Q: How does a small protein grip a site that mixes a strand's backbone hydrogen-bonding groups with aromatic rings and an acidic loop? The site belongs to a Roadblock/LC7 domain-containing protein from Pseudomonadota.

The target sequence is: MSLELVEPASQDIPADAAKWLLPTPRGALHGFSTPEPGPAQRAVQALLSAPQAMELARWRQEHDRNGRMLQQLQEKQWVQLLRRQVPAPDVRLGDFAQHVIAPLSGERRAVLASDSGFCLGHSGLDQELAETLSAAAADYSSFAARQARRGWAGAQRVAFHDDPDMLLPEWSFIPLWIDGTGYWLVLAGEPLLNNLAMVELVWSIRLAGARFAAPL

The starting minibinder, 91 residues long, is: SMEEKIRAKERELDVEKKRLQAAGVPEAEVKRTLTIMAQEWFAENSDDDDEEDLVVAIYFPNDALGKDVLINVLKYPNGEFRIIVIYMTRK

In silico complex, binder last:
């Protein structure tokens, strides 16, 4: 069964009417954006630790002792309350990139790469270009490290432009950090990150574990 | 050295950035103007014989979207230009 969005979380819905918690696309993006997550990010990451959405009551016992964490995550729009259980995507490792990453690109052309430059999956473009873009992503890991010594820690997005007007990027490179492993999401054209596929991607990588990042 | 020239140009672009901002120039136009100035400077002040990428960086703290933004104007050894925008979080 594919991941199914339930009705969007409402700030008017009392917590006792909802039984499960899941990240939003924004929460998945920001929650997995750094190799050194803070408490809010760790609380979000915990929501994607099992093959089904976490029960709200269980999550609160582990991460929300004073009720402040849930309130904070809701204010950030990083989480959504669910009235029904939702399973993780049942996507084969070898194919999920083709089905999950394409919707994140306005051109439906995308690559998932390791931070060391290996193409882990691609959609809408040929293997040669996917490998070139994956190598470019590894170059950005090195470039970002140089810029970090100038006081800029970590990139949240890197955009390529040919045109000084910078209205639409040719490519966007978005870092993801999942269980200590770095990835680059490479998207042609307009990035469409407010998309359930963002949650599905992170969740699938996490459940596949280290085997997903290993070269074949 | 070219590195010294690049750092001097980066300081000059920062001064010009502040002048344009004080004059009320829209942020997108400031970014465009400074990027073009960096590209033109490379055309006048560098050779395609260099073995390395050359980079002029223009920093925009707390831009219109509330992010720190670094615009990197690159000139590759083959003479090709690239504009690489890094949206960053500060420590």
């Amino acid at each position: 069964m594919s991941l199914e969005l339930v009705e969007p979380a409402s700030q008017d819905i009392p917590a006792d009417a909802a039984k499960w918690l899941l990240p939003t696309p924004r929460g998945a993006l920001h929650g997995f954006s750094t190799p050194e997550p803070g408490p809010a990010q760790r609380a979000v990451q915990a929501l994607l630790s099992a093959p089904q959405a976490m029960e709200l009551a269980r999550w609160r016992q582990e991460h929300d002792r004073n009720g402040r964490m849930l309130q904070q995550l809701q204010e950030k729009q990083w989480v959504q309350l669910l009235r029904r259980q939702v399973p993780a995507p049942d996507v084969r490792l070898g194919d999920f990139a083709q089905h999950v990453i394409a919707p994140l690109s306005g051109e439906r052309r995308a690559v998932l790469a390791s931070d060391s430059g290996f193409c882990l999956g691609h959609s809408g473009l040929d293997q040669e270009l996917a490998e070139t873009l994956s190598a470019a992503a590894a170059d950005y890991s090195s470039f970002a490290a140089r810029q970090a010594r100038r006081g800029w820690a970590g990139a949240q997005r890197v955009a390529f432009h040919d045109d000084p007007d910078m209205l639409l990027p040719e490519w966007s490179f978005i870092p993801l950090w999942i269980d200590g492993t770095g990835y680059w999401l490479v998207l042609a054209g307009e990035p469409l990150l407010n998309n359930l596929a963002m949650v599905e991607l992170v969740w699938s990588i996490r459940l596949a574990g280290a085997r997903f990042a290993a070269p074949l | 050295s070219m590195e010294e020239k690049i750092r001097a140009k980066e300081r000059e672009l920062d001064v010009e950035k502040k002048r344009l901002q004080a004059a009320g120039v829209p942020e997108a136009e400031v970014k465009r103007t400074l990027t073009i100035m960096a590209q033109e400077w490379f055309a006048e002040n560098s050779d395609d014989d260099d073995e390395e990428d050359l980079v002029v960086a223009i920093y925009f703290p707390n831009d219109a979207l509330g992010k720190d933004v670094l615009i990197n104007v690159l000139k590759y050894p083959n003479g090709e230009f690239r504009i690489i925008v890094i949206y960053m979080t500060r420590k």

A: It pairs its third strand with the target's strand and rests its second helix against the loop. Every structure and effect here is predicted, and none rests on a binding measurement. Each mutant is built from, and compared with, the best binder so far, the incumbent.

Q: What is the expected affinity change for the Q39D mutant?

A: A large decrease. Q39, in the binder's second helix, only grazes target P164, and the mutant has no reliable pose. So slight a contact doesn't explain the loss.

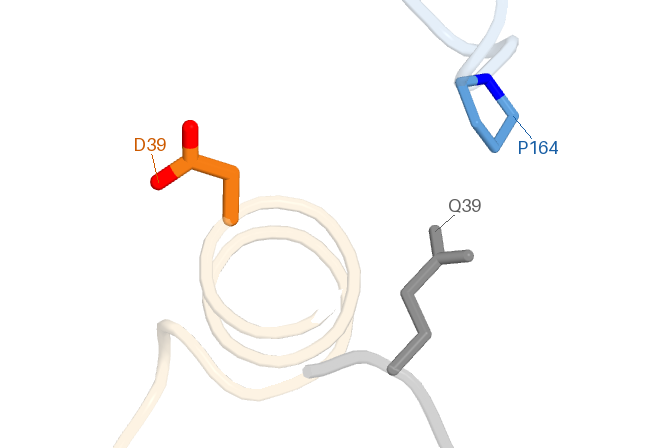
Q39D overlaid on the earlier pose near P164, with the old side chain gray, the new one orange and the target blue. Throughout, dashed lines are the polar contacts of just the one model drawn; the discussion ignores those that don't recur across predictions.

Q: Does I36V make the binder–target association less stable?

A: No, predicted stability is about the same. Both side chains reach target P164 from the second helix, so isoleucine's extra carbon seems dispensable. The incumbent stays.

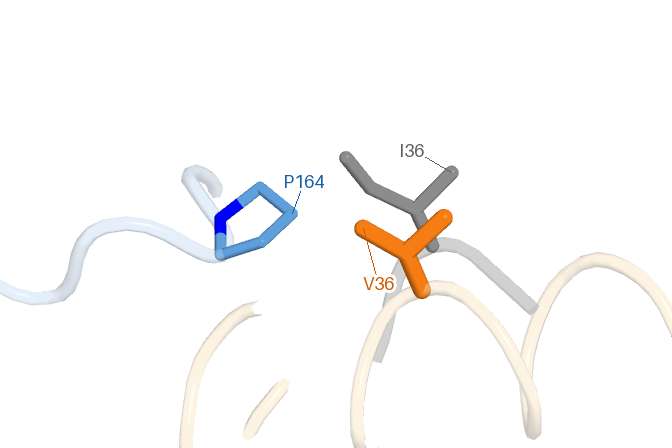
I36V beside target P164.

Q: Tighter or looser binding after I86S?

A: Much looser, by prediction. I86, on the third strand, lies against target F143 and A155, while the mutant cannot be placed with confidence. Small, polar serine probably gives up that packing without replacing it.

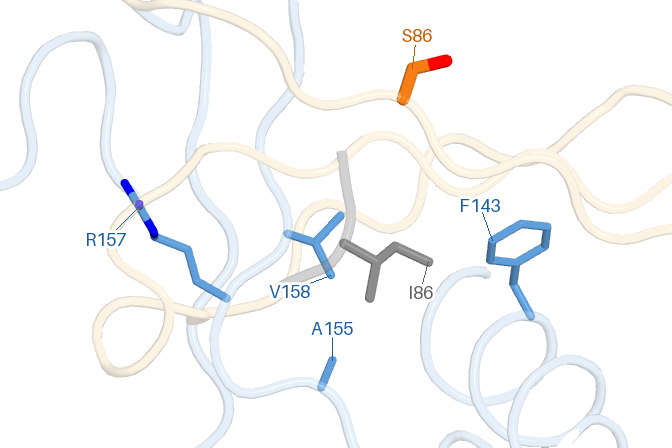
I86S overlaid on the earlier pose, with target F143, A155, R157 and V158.

Q: What should V85W do to affinity?

A: A large decrease is expected. Binder V85 pairs its backbone with target A159 and touches H161. With tryptophan no dependable pose emerges, perhaps because the big ring crowds the paired strands.

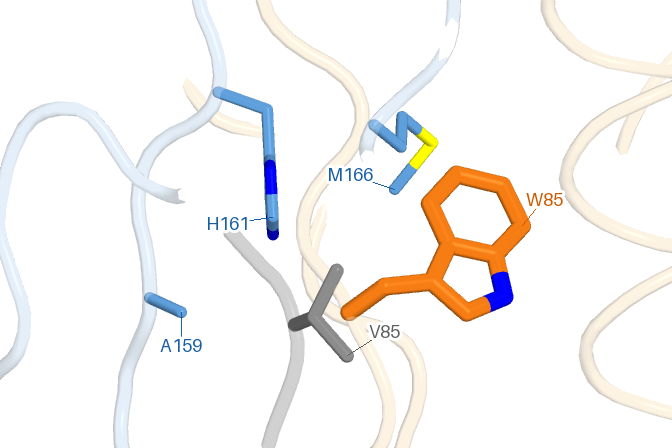
V85W with target A159, H161 and M166.

Q: Does V85R destabilize the association?

A: Yes, the modelled association is far less stable, and its geometry is uncertain. Like tryptophan, arginine is much larger than valine and lacks its strand-favoring branched shape, which suggests this spot suits a compact residue.

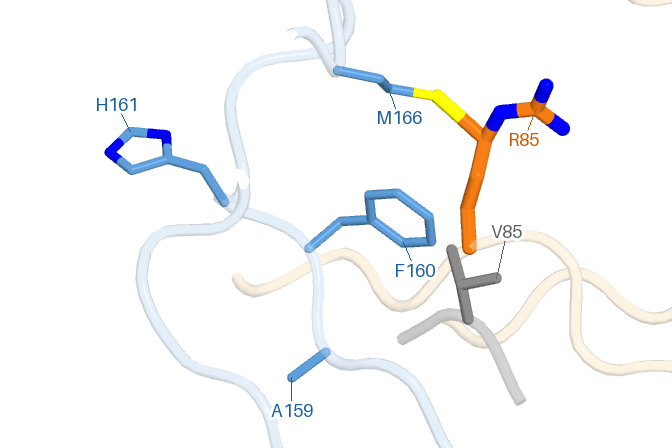
V85R with target A159, F160, H161 and M166.

Q: Tighter or looser after R32W?

A: Looser, as computed. From the second helix, R32 leans on target P164 and forms a salt bridge with D165. The mutant's pose is unclear, but tryptophan cannot supply that charge pair, a likely reason for the drop.

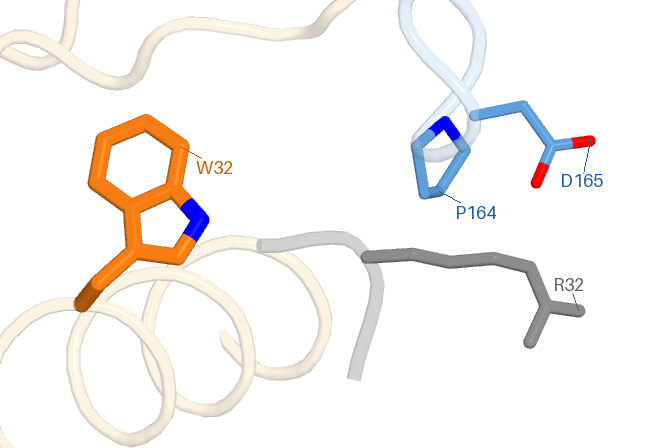
R32W overlaid on the earlier pose, with target P164 and D165.

Q: What affinity change is expected for I86D?

A: A large predicted decrease, with no trustworthy pose. Aspartate puts a charge where isoleucine meets target F143 and A155 and, like serine, may be too short to find a compensating partner.

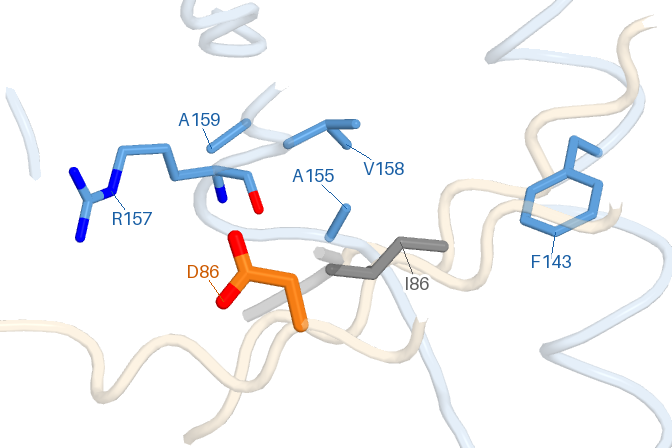
I86D overlaid on the earlier pose, with target residues including F143, A155 and V158.

Q: Does T35F make the complex less stable?

A: No, computed stability hardly moves, and T35 stays. Either residue rests on target P164 from the second helix. Elsewhere, gains and losses seem to cancel: binder V55 and I84 reach target F143, for instance, while binder I36 leaves P164 and R82 loses its bridge to target E170.

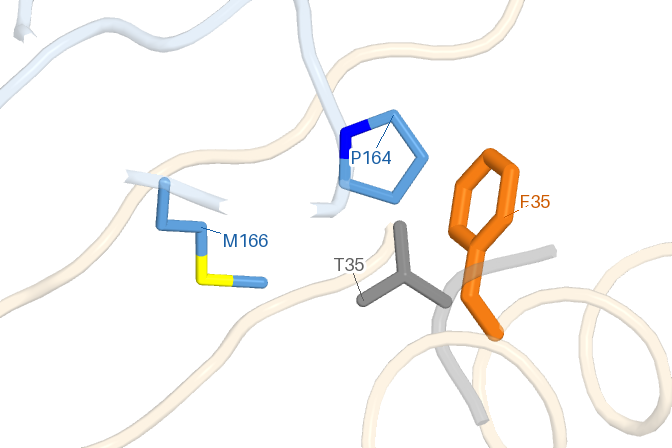
T35F with target P164 and M166.

Q: Tighter or looser binding after R82K?

A: Much tighter in the prediction, making this the incumbent. On the third strand, lysine does what arginine does, touching target F160 and bridging to D162 and E170, so its own contacts don't explain the gain. Farther off, binder D68 gains packing and a hydrogen bond with target W152, and binder M88 replaces N72 against target F143. Binder L70 lets go of target Q147 and W152.

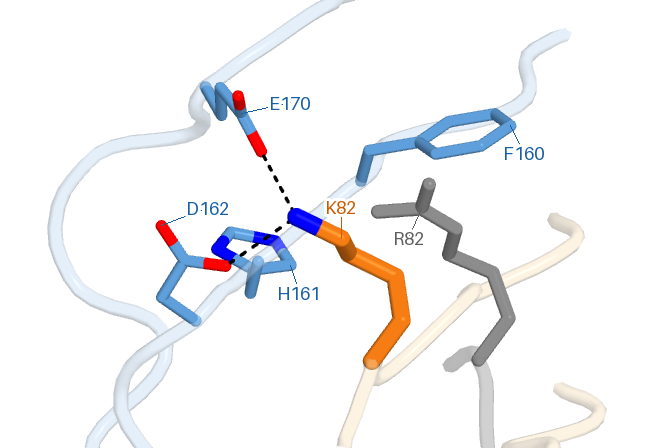
R82K with target F160, H161, D162 and E170.

Q: How is affinity expected to change with K91Q?

A: It is predicted to fall steeply. In the incumbent, the terminal K91 lies along target G151, W152 and A153, whereas glutamine makes no lasting contact. Binder D68 also loses W152. New salt bridges from binder E10 and D53 to target R150 and R146 apparently cannot compensate, and binder R7 comes near the like-charged R150.

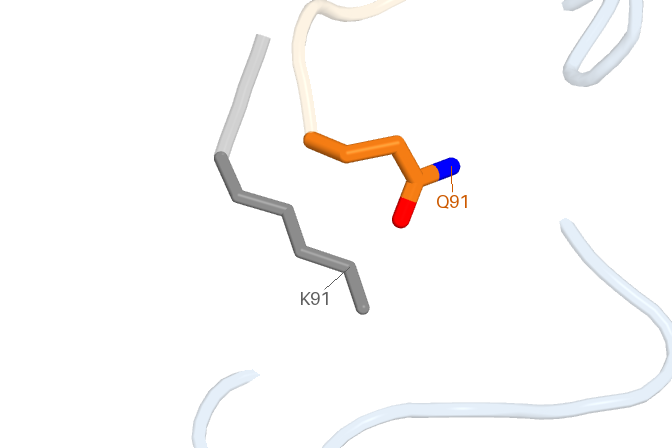
K91Q, with the old binder overlaid on the new pose and no target residue close enough to draw.

Q: Does I84M make the association less stable?

A: No, it becomes more stable in the model, and the swap joins R82K in the incumbent. On the third strand, I84 touches only target F160, while methionine reaches Y140 and V158 too. Its longer, flexible chain probably fits this hydrophobic patch better, though binder K82 slips off F160 and M88 off target F143.

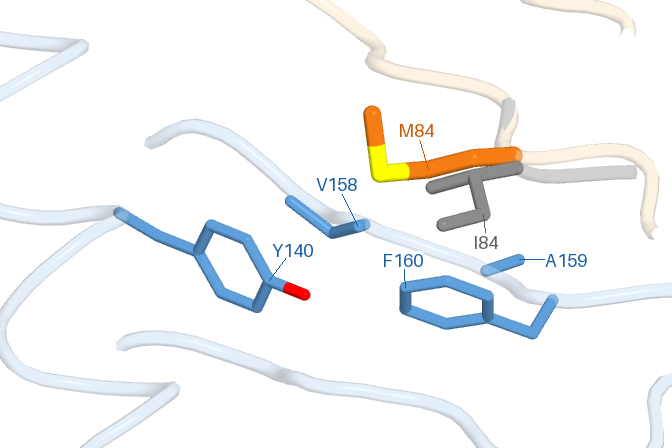
I84M with target Y140, V158, A159 and F160.

Q: Tighter or looser after Y59F?

A: Neither, really, by prediction, so Y59 stays. Either ring on the binder's first strand meets target W152, suggesting that the hydroxyl adds little.

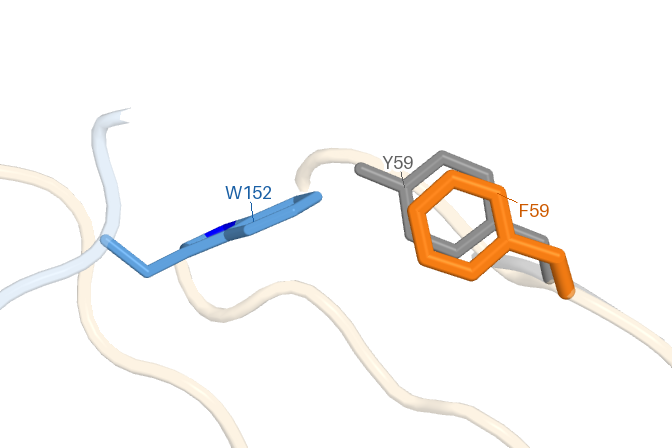
Y59F beside target W152.

Q: What is the expected affinity change for R90W?

A: A large computed decrease. R90, ending the third strand, sits against target W152, and tryptophan keeps that contact and adds G151. The contacts don't account for the loss, though arginine's charge or flexibility may matter.

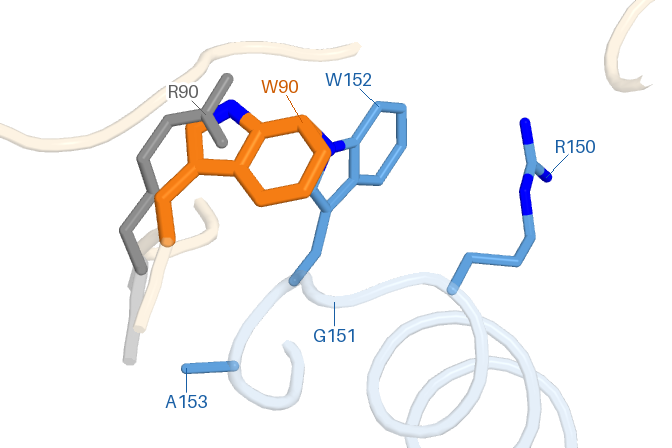
R90W with target R150, G151, W152 and A153.

Q: Is the association less stable with I86E?

A: No, predicted stability is about the same, and I86 stays. Isoleucine here contacts target F143 and V158, while glutamate touches Y140 and A155 and hydrogen-bonds to Y140. Among other shifts, binder E10 bridges to target R150 and some hydrogen bonds to the target's W152 loop go. Glutamate's reach may offer compensation that serine and aspartate lack, although those swaps belong to an earlier incumbent.

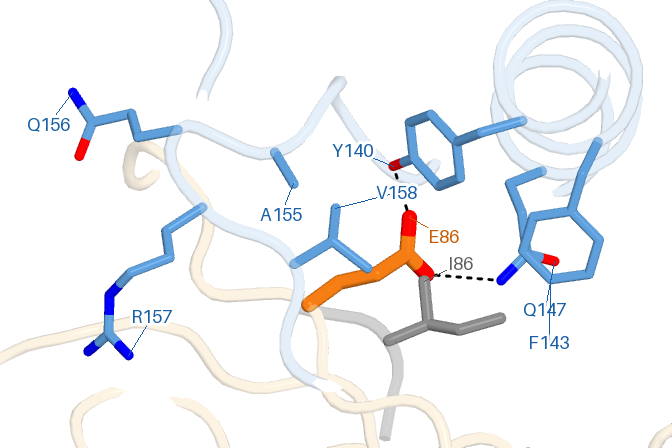
I86E with target residues including Y140, F143, A155 and V158.

Q: Tighter or looser binding after F81V?

A: Neither, as modelled, so the incumbent holds. F81, on the third strand, just brushes target D162, and valine has no steady partner. There seems to be little to lose.

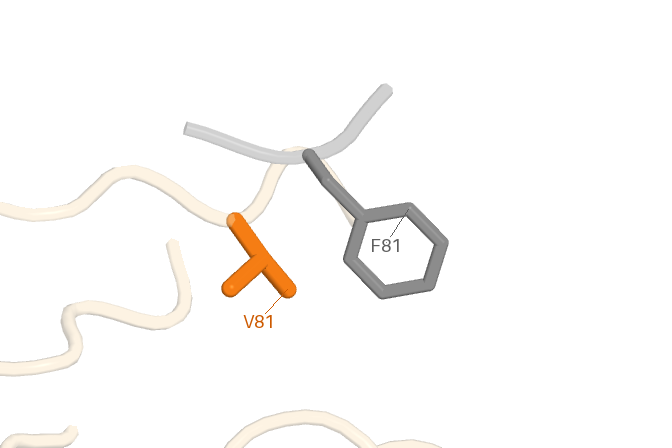
F81V, with no target residue near enough to draw.

Q: What should D68A do to affinity?

A: An increase is predicted, and the swap is carried forward. On the second strand, alanine gives up aspartate's hydrogen bond to target W152 but still nestles against the ring, where a small nonpolar group may cost less to bury than a charge. Binder M88 gains target Q147, and binder T89 adds hydrogen bonds to the backbone of G154 and A155. Binder Y59, I86 and K91 each lose a contact.

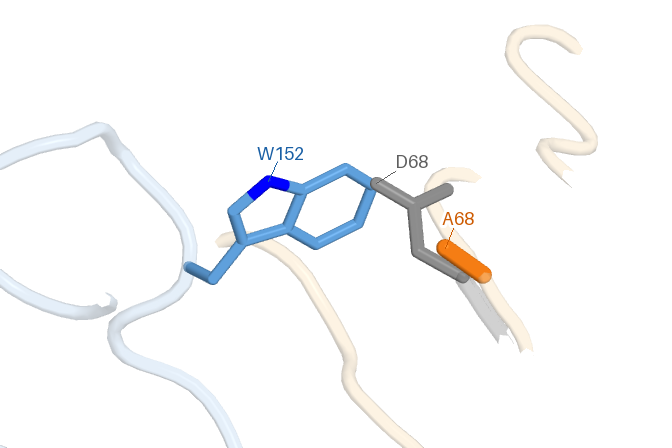
D68A beside target W152.

Q: With A68 in place, does Y59F make the association less stable?

A: No, computed stability is about the same, and tyrosine stays. Either ring now only skims target W152, so the hydroxyl again appears unimportant.

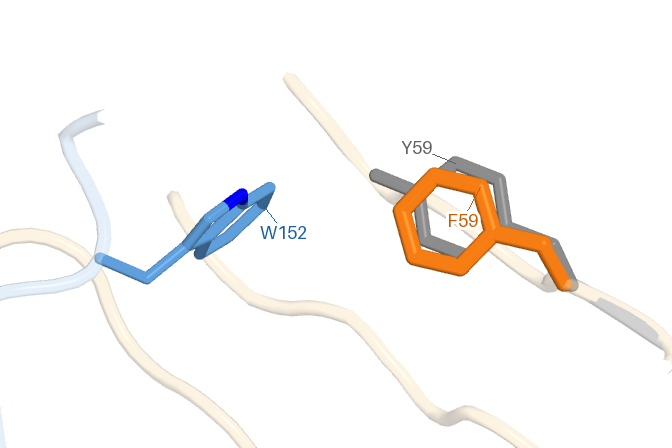
Y59F near target W152.

Q: Which design comes out best overall?

A: R82K+I84M+D68A, which is predicted to bind far better than the start and has a confidently modelled interface.

Its sequence is: SMEEKIRAKERELDVEKKRLQAAGVPEAEVKRTLTIMAQEWFAENSDDDDEEDLVVAIYFPNDALGKAVLINVLKYPNGEFKIMVIYMTRK

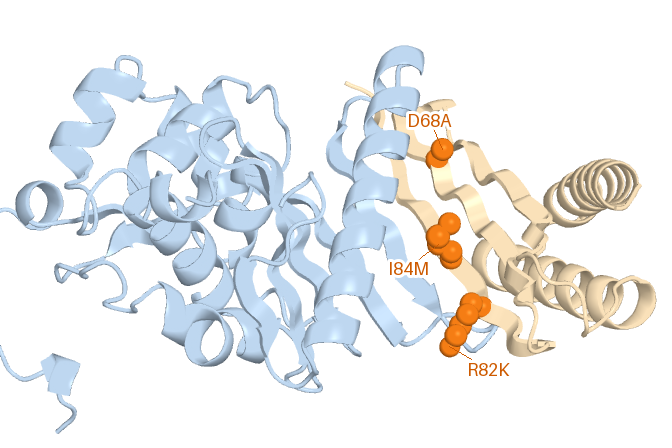
The whole final complex, with the target pale blue, the binder pale orange and side chains that differ from the start as orange spheres.

Q: What does this target want from a binder?

A: The predictions favor a paired strand, with binder I83, V85, Y87 and T89 hydrogen-bonding to the target's backbone. Along it they prefer compact valine at 85, and methionine at 84 against target Y140, V158 and F160. Position 86 suits isoleucine against target F143, with glutamate tolerated in the one setting tried.

For the target's acids they favor positive partners: R32 for D165, and lysine over arginine at 82 for D162 and E170. Around target W152 and A153, they favor alanine at 68, with binder M88, R90 and K91 retained. Binder positions 35, 36, 59 and 81 accept the swaps tried. The predictions argue against bulky residues at 85, short polar ones at 86, tryptophan at 32 or 90, aspartate at 39 and glutamine at 91.